Reshaping a nanobody against a CheW-like protein

A phenylalanine on a helix marks this site on a CheW-like domain-containing protein from Natrialbaceae. Nearby lie a strand bearing an aspartate and a long loop of mixed polar and hydrophobic residues. All structures and effects on binding described here are computed estimates, untested by experiment.

Target sequence: MTSRPTSGPADESDNSPTGDRWTVLAFTVGADRYCISLSAVDAVVGVTEADPLESAPDPWNAGTVTVDGTPVRVVDLPRVFSAGTVERVDDPALVVLTADAVGSDATGTAAESSSQRYGWLVDDVGVTETVDPATIQPVRTSARVIRGQVVLESGRAMVLDERVMHVRK

Starting nanobody: EVQLVESGGGLVQAGGSLRLSCAASGSTSSYLKAGWYRQAPGKQRVVVASIYPFGFERYSNSVKGRFTISRDNAKNTVYLQMNSLKPEDTAVYYCWLLQDGGGHYWGQGTQVTVSS

Structure prediction before any mutation:
Amino acid sequence: MTSRPTSGPADESDNSPTGDRWTVLAFTVGADRYCISLSAVDAVVGVTEADPLESAPDPWNAGTVTVDGTPVRVVDLPRVFSAGTVERVDDPALVVLTADAVGSDATGTAAESSSQRYGWLVDDVGVTETVDPATIQPVRTSARVIRGQVVLESGRAMVLDERVMHVRK
Amino acid sequence: EVQLVESGGGLVQAGGSLRLSCAASGSTSSYLKAGWYRQAPGKQRVVVASIYPFGFERYSNSVKGRFTISRDNAKNTVYLQMNSLKPEDTAVYYCWLLQDGGGHYWGQGTQVTVSS
């Protein structure tokens, strides 16, 4: 079932009416739905051995999973976003972020050390959806890591800002 | 760092109401999610209700329709309105806050006792 849109910039004229489309990947953590720009996603892989990740004392650094030969540091979003004990789903997924999606000024030197690859462990990954960026409802409160909210076909989702999720405070 | 102070607990008869408050203080505090948890004697601490600053509210099945979580972002305060209280609601209630950027903070707890 191939569904890749043929309306990409290379496949249609440069003045496509949808040239500024915003495509997101939706996913679930607990009872909550989130999404991230698809441009920030390098891969989505299944995780069959999540138990060692649960024993890590810091869910922001829950361990490393190798994806296509690249070590990926795992952020355990279910443990980050919940107080108390997390009941692990049977088939969690790892949303692997691109190298340039992760915070650009995290180092204290002039050299950027953003060679660290990150992946978000999530409970379930949905489909990609294309949305009008104008429909994103900005969040006015203090939560820097949430850009806003959007209504997807799969339901309302909170838009995460991957660039600030891994930046030290 | 963030400090959380709960208030509003106490003794109330079944069918009564209480309103718990959780004031957050500290440096520039911002939160991604807040909630109320409770712990009855000998039991694990369990979620009662949670809220994002933007209005996503969740409730445990045992309190739906009776409890309401709410927030006042200007005061950095989260509330739990508890109506139609039952003896089963007797517990220490803890405020919890997930700080933007990852820190988890707990209040000291406030006792709620519902007499029959």

Numbering runs sequentially along each chain, not by an antibody scheme. Mutations are always in the nanobody, and each design is made from, and compared with, the best design so far.

What happens when S29Y and L98D come together? Ser29 in CDR1 has no steady contact, while Leu98 in CDR3 rests on target Phe81. Predicted affinity decreases, and no reliable pose emerges. A charge beside an aromatic ring may be costly, though the tyrosine could also be responsible.

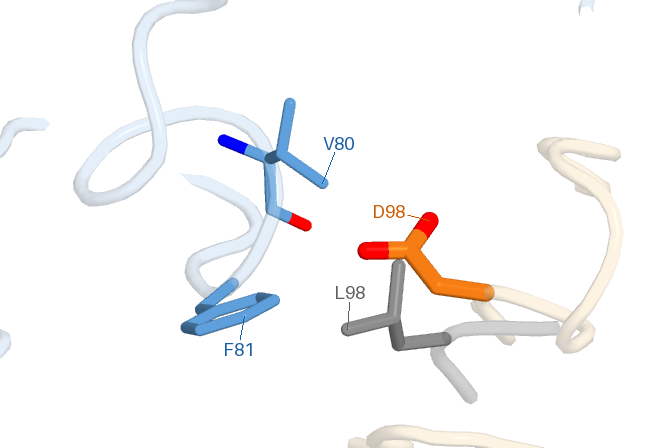
L98D near target Val80 and Phe81, with the old side chain gray, the new one orange and target residues blue. Dashes in these pictures mark polar contacts in a single prediction; only those that persist from model to model count as bonds in the text.

How does S30I fare? Ser30 lies against Ser142 in the target's long loop. The design is a poorer predicted binder, with an uncertain placement. Isoleucine may be too bulky here.

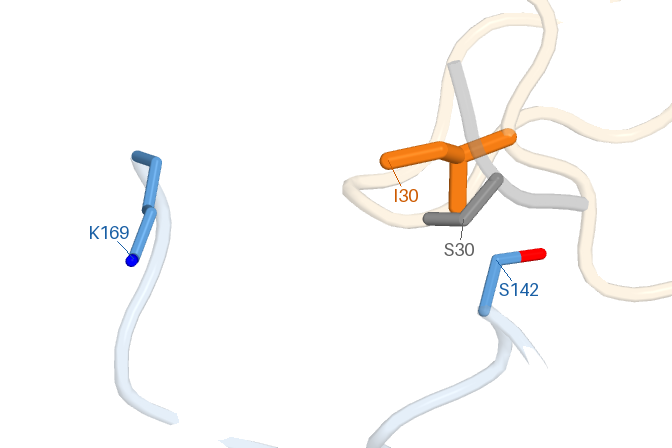
S30I with target Ser142 and Lys169.

What about Y52L with G101D? Tyr52 in CDR2 hydrogen-bonds to target Asp32 and Tyr34 and packs against Asp32, Ile146 and Met158; Gly101 only grazes the target. Predicted affinity increases, and both mutations carry forward. Leu52 keeps the packing on Asp32 and Met158, Asp101 brushes target Arg168, and nanobody Pro53 reaches target Ile146. The tyrosine's hydrogen bonds seem dispensable, but neither mutation can be credited alone.

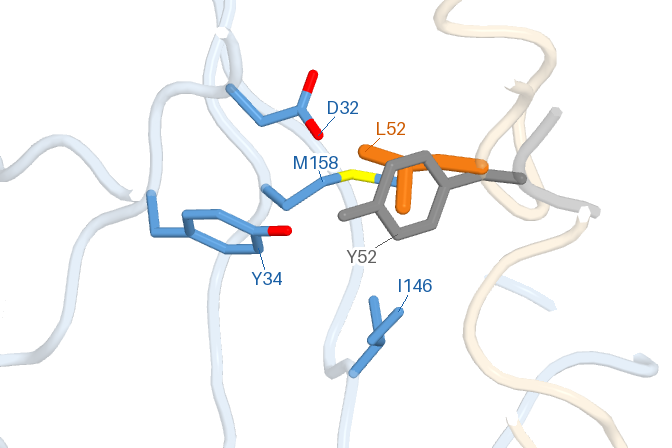
Y52L with target Asp32, Tyr34, Ile146 and Met158.

What does L98F do? Leu98 now touches target Val80 and Phe81. The predicted loss is large, and the complex cannot be modeled with confidence. Since phenylalanine is also hydrophobic, size and shape probably matter against this helix.

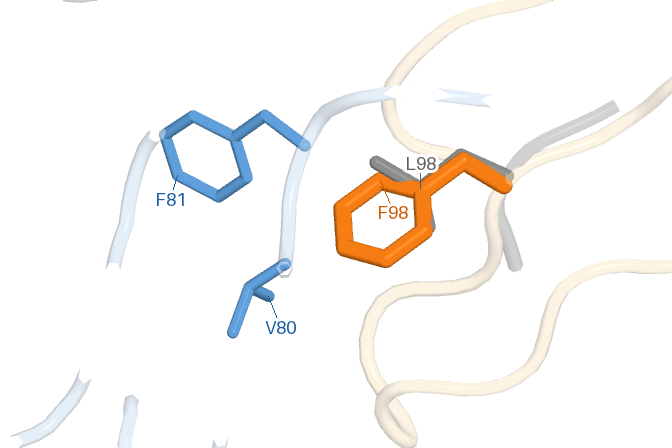
L98F beside target Val80 and Phe81.

How do W96V and D100M combine? Trp96 covers target Ser82 and Ala83, while Asp100 touches target Ala143 and hydrogen-bonds to the backbone of Arg144. Predicted affinity is far lower, with no dependable pose. Valine offers less surface and methionine lacks the carboxylate, so either could explain it.

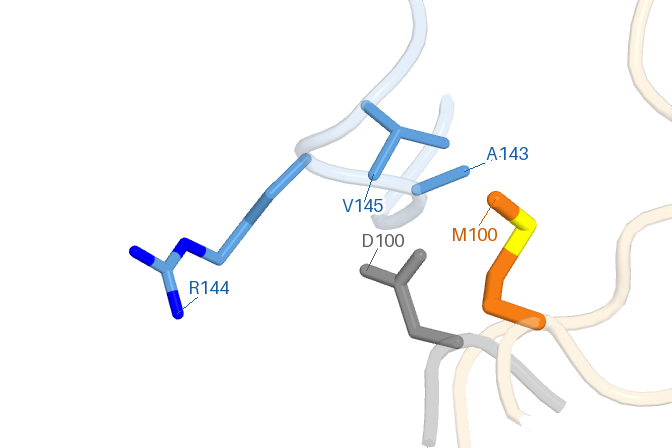
D100M with target Ala143, Arg144 and Val145.

And S30V? At this stage Ser30 only skims target Thr141, Ser142 and Ala143. The mutation is predicted to be tolerated, without a gain, and is not kept. Val30 packs on Ser142 and Ala143, and nanobody Asp100 picks up packing on target Arg144. Valine may fit where the longer isoleucine does not, though they are tried in different backgrounds.

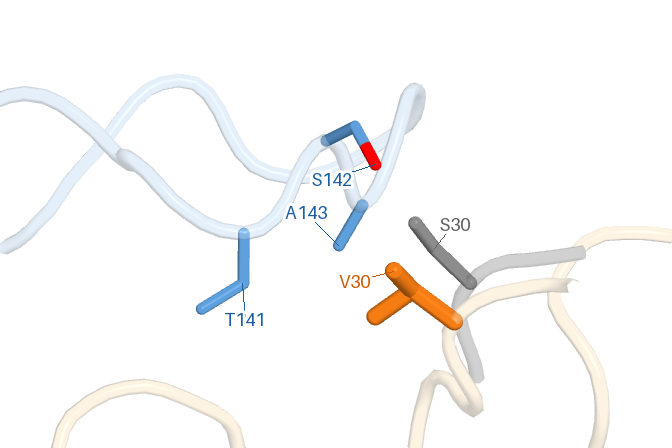
S30V beside target Thr141, Ser142 and Ala143.

What follows from K33L plus G102L? Lys33 forms a salt bridge with target Asp32 and a hydrogen bond to the backbone of Phe81; Gly102 scarcely meets target Trp60. The pair is predicted to be damaging and leaves the pose unresolved. Leucine can make neither of the lysine's bonds, a plausible cause that this design does not isolate.

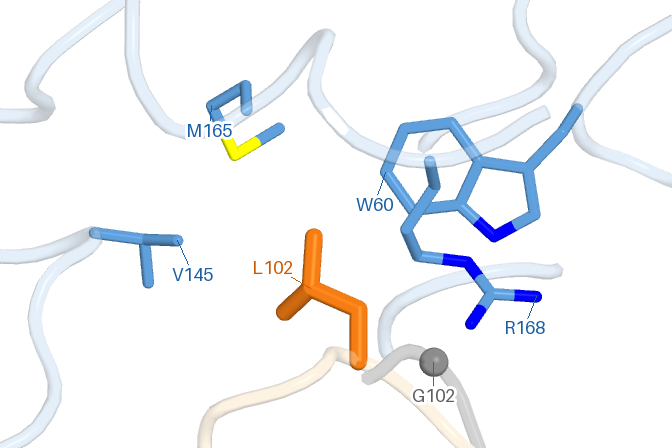
G102L with target Trp60, Val145, Met165 and Arg168.

What is the effect of W96R? Trp96 lies over target Ser82 and Ala83. Predicted affinity decreases sharply, and no convincing complex forms. A flexible, charged chain is probably a poor substitute for a flat ring over these small residues.

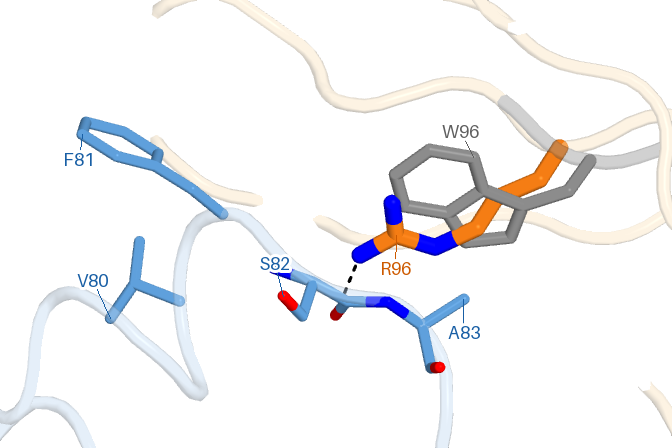
W96R with target Val80, Phe81, Ser82 and Ala83.

How about W96M, at the same contact with target Ser82 and Ala83? This is a much poorer predicted binder, again without a trustworthy pose. Methionine is uncharged and hydrophobic, so the position seems to need tryptophan's broad, rigid face.

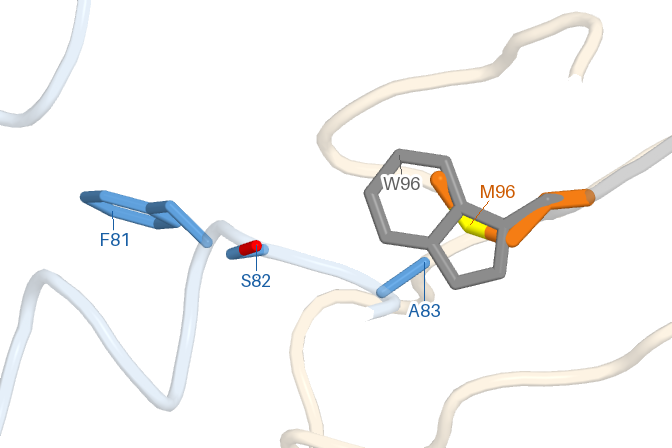
W96M laid onto the earlier design's pose, with target Phe81, Ser82 and Ala83.

What comes of L52W with F54D? Leu52 touches target Asp32 and Met158, while Phe54 spreads across target Pro138, Val139, Ile146, Gly148, Gln149 and Met158. Predicted affinity is lower and the docking is uncertain. Tryptophan may crowd its neighbors, or aspartate may bring a charge to a largely nonpolar patch.

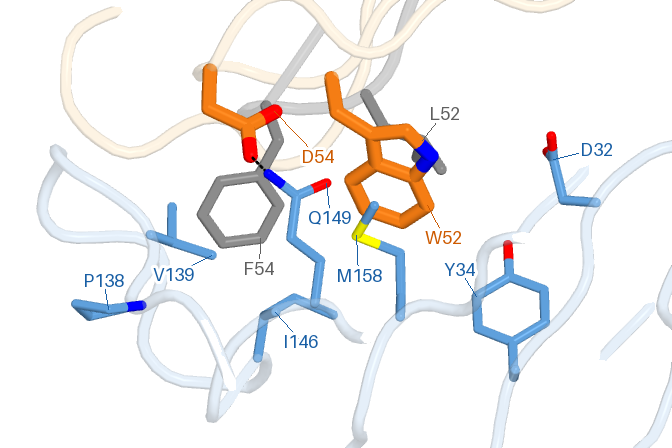
F54D and L52W with target Asp32, Tyr34, Pro138, Val139, Ile146, Gln149 and Met158.

Where do F56L and D100G lead? Phe56 packs on target Gln149, Arg156, Ala157 and Met158, and Asp100 meets target Ala143 and the Arg144 backbone. The result is a large predicted loss, with no settled pose. Both large losses involving position 100 remove its acid, but each includes another mutation.

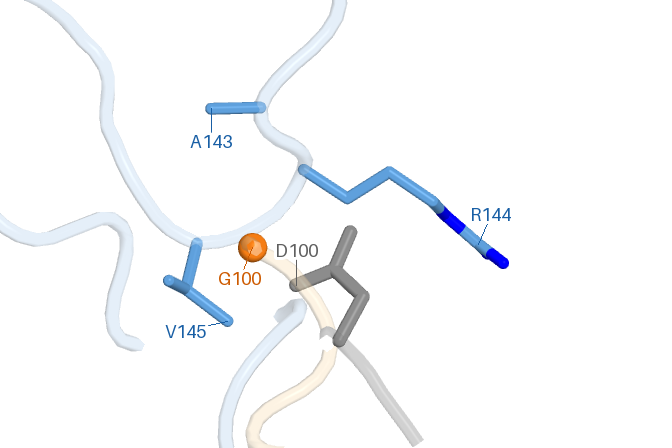
D100G near target Ala143, Arg144 and Val145.

What does F54S do by itself? Phe54 covers the target patch that includes Val139, Ile146 and Met158. Predicted affinity is higher, and the mutation is kept. Ser54 touches only Met158, but nanobody Ser29 and Tyr31 gain backbone hydrogen bonds to target Ser142 and Thr141, respectively. A small, neutral residue may let CDR1 settle against the long loop, outweighing the lost packing.

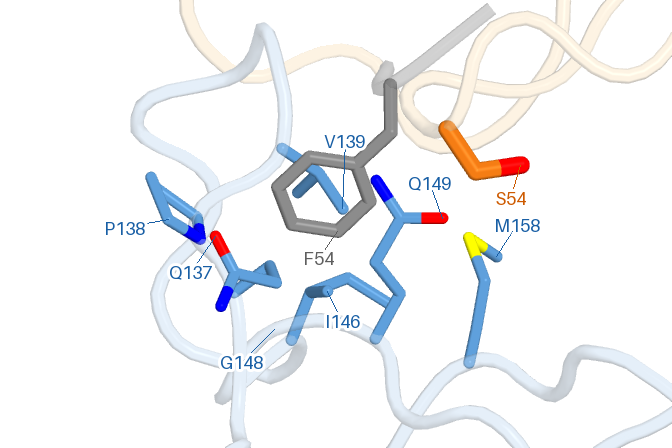
F54S with target Val139, Ile146, Gln149 and Met158.

How does R58F turn out? Arg58 forms a salt bridge with target Asp32, and both packs on Ala31 and hydrogen-bonds to its backbone. The mutation is predicted to be advantageous and carries forward. Phe58 keeps only the Ala31 packing, and nanobody His104 loses its hydrogen bond to target Val80. The contacts do not explain the gain.

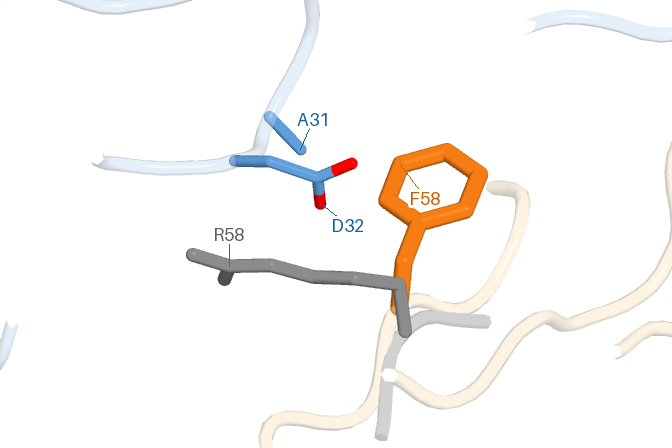
R58F beside target Ala31 and Asp32.

What about S29T? Ser29 now hydrogen-bonds to target Thr141 and Ser142, largely through its backbone. Predicted affinity is essentially unchanged, so serine stays. Thr29 makes the same bonds, as suits a similar small hydroxyl side chain.

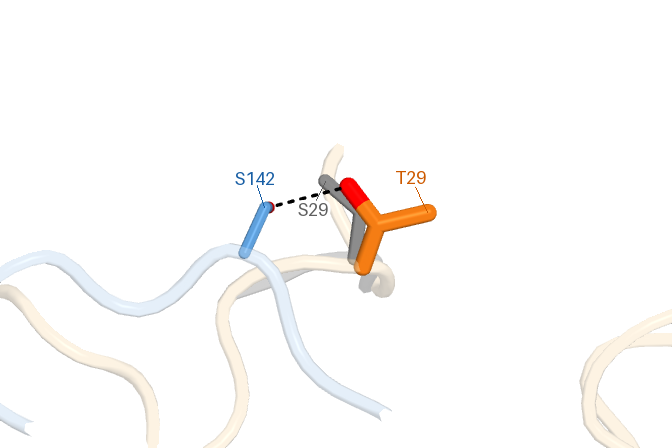
S29T next to target Ser142.

What happens with G102L alone? Gly102 makes only a glancing contact with target Trp60. The design is a better predicted binder and becomes the best design so far. Leu102 packs on target Trp60 and Met165, probably burying nonpolar surface that glycine cannot reach. Nanobody His104 regains its bond to target Val80, and nanobody Gln44 bonds to target Thr85. This points to K33L as the cause of the earlier paired loss, although the background has changed.

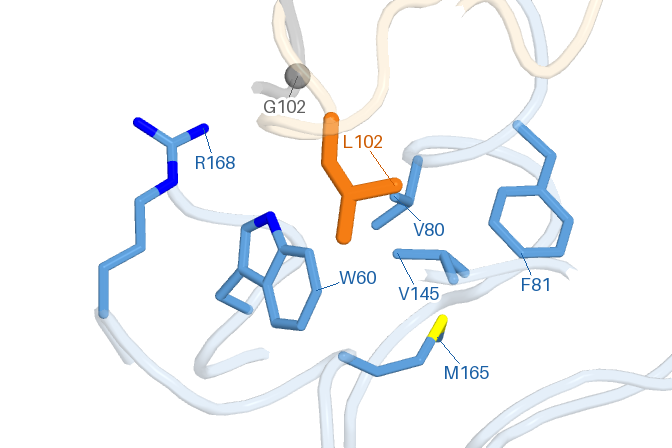
G102L with target Trp60, Val80, Phe81 and Met165.

How does S29K compare? In the current model, Ser29 again has no steady target contact. Predicted affinity decreases greatly. Lys29 just brushes target Thr141, while nanobody Ser30 and Leu32 lose target Ala143, and nanobody Pro53 loses its backbone bond to target Arg140. A long side chain may unseat the nanobody from this loop, which would also fit the design containing tyrosine here.

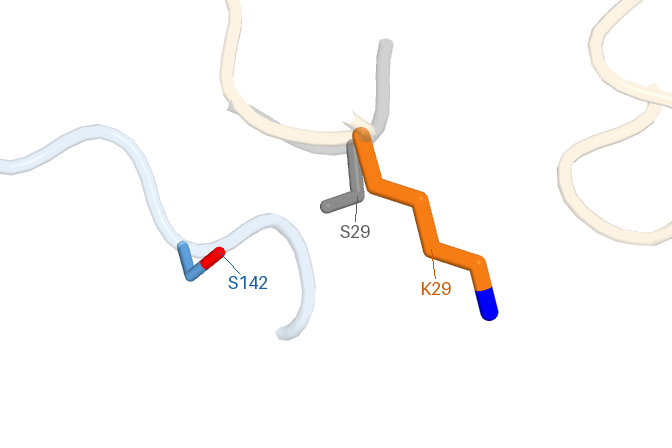
S29K near target Ser142.

And what of D100E? Asp100 packs on target Ala143 and Arg144 and hydrogen-bonds to the backbones of Arg144 and Val145. Predicted affinity holds about level, and aspartate is retained. Glu100 keeps the Ala143 contact and the Arg144 backbone bond, and adds a salt bridge to Arg144 while losing the Val145 bond. These changes may cancel out.

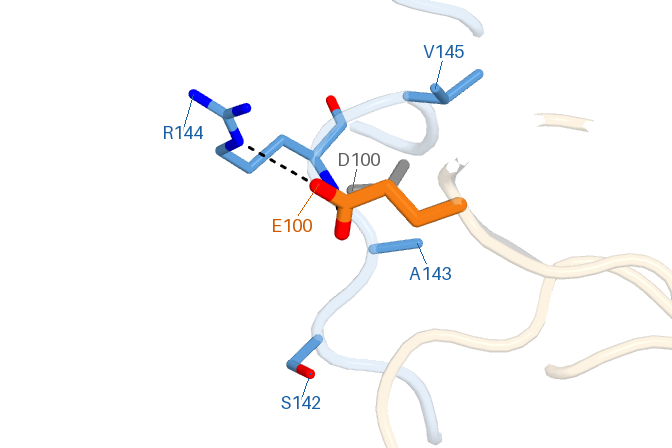
D100E with target Ser142, Ala143, Arg144 and Val145.

The best design overall carries Y52L, F54S, R58F, G101D and G102L. Its predicted affinity is far higher than that of the starting nanobody, and its interface is modeled with confidence.

Final nanobody: EVQLVESGGGLVQAGGSLRLSCAASGSTSSYLKAGWYRQAPGKQRVVVASILPSGFEFYSNSVKGRFTISRDNAKNTVYLQMNSLKPEDTAVYYCWLLQDDLGHYWGQGTQVTVSS

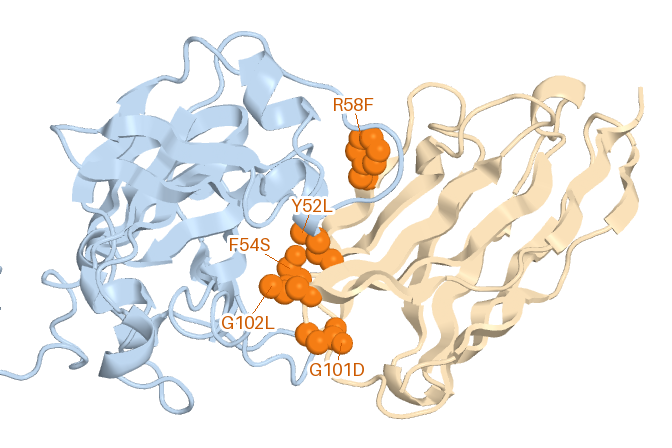
The final complex, with the target pale blue, the nanobody pale orange and side chains that differ from the start as orange spheres.

What does this target want from a binder? Around target Phe81, Ser82 and Ala83, the predictions favor the nanobody's broad Trp96 and medium-sized Leu98, with Leu102 reaching target Trp60 and Met165. They appear to favor Lys33 bridging target Asp32 and the Phe81 backbone, and an acid at nanobody position 100 facing target Arg144, though both are removed only in paired mutations.

Along the target's long loop, the predictions favor small residues at nanobody positions 29 and 30. In CDR2, they favor serine at 54 and phenylalanine at 58, and accommodate leucine at 52. They argue against replacing Trp96, putting phenylalanine at 98 or isoleucine at 30, and placing a long, charged side chain at 29.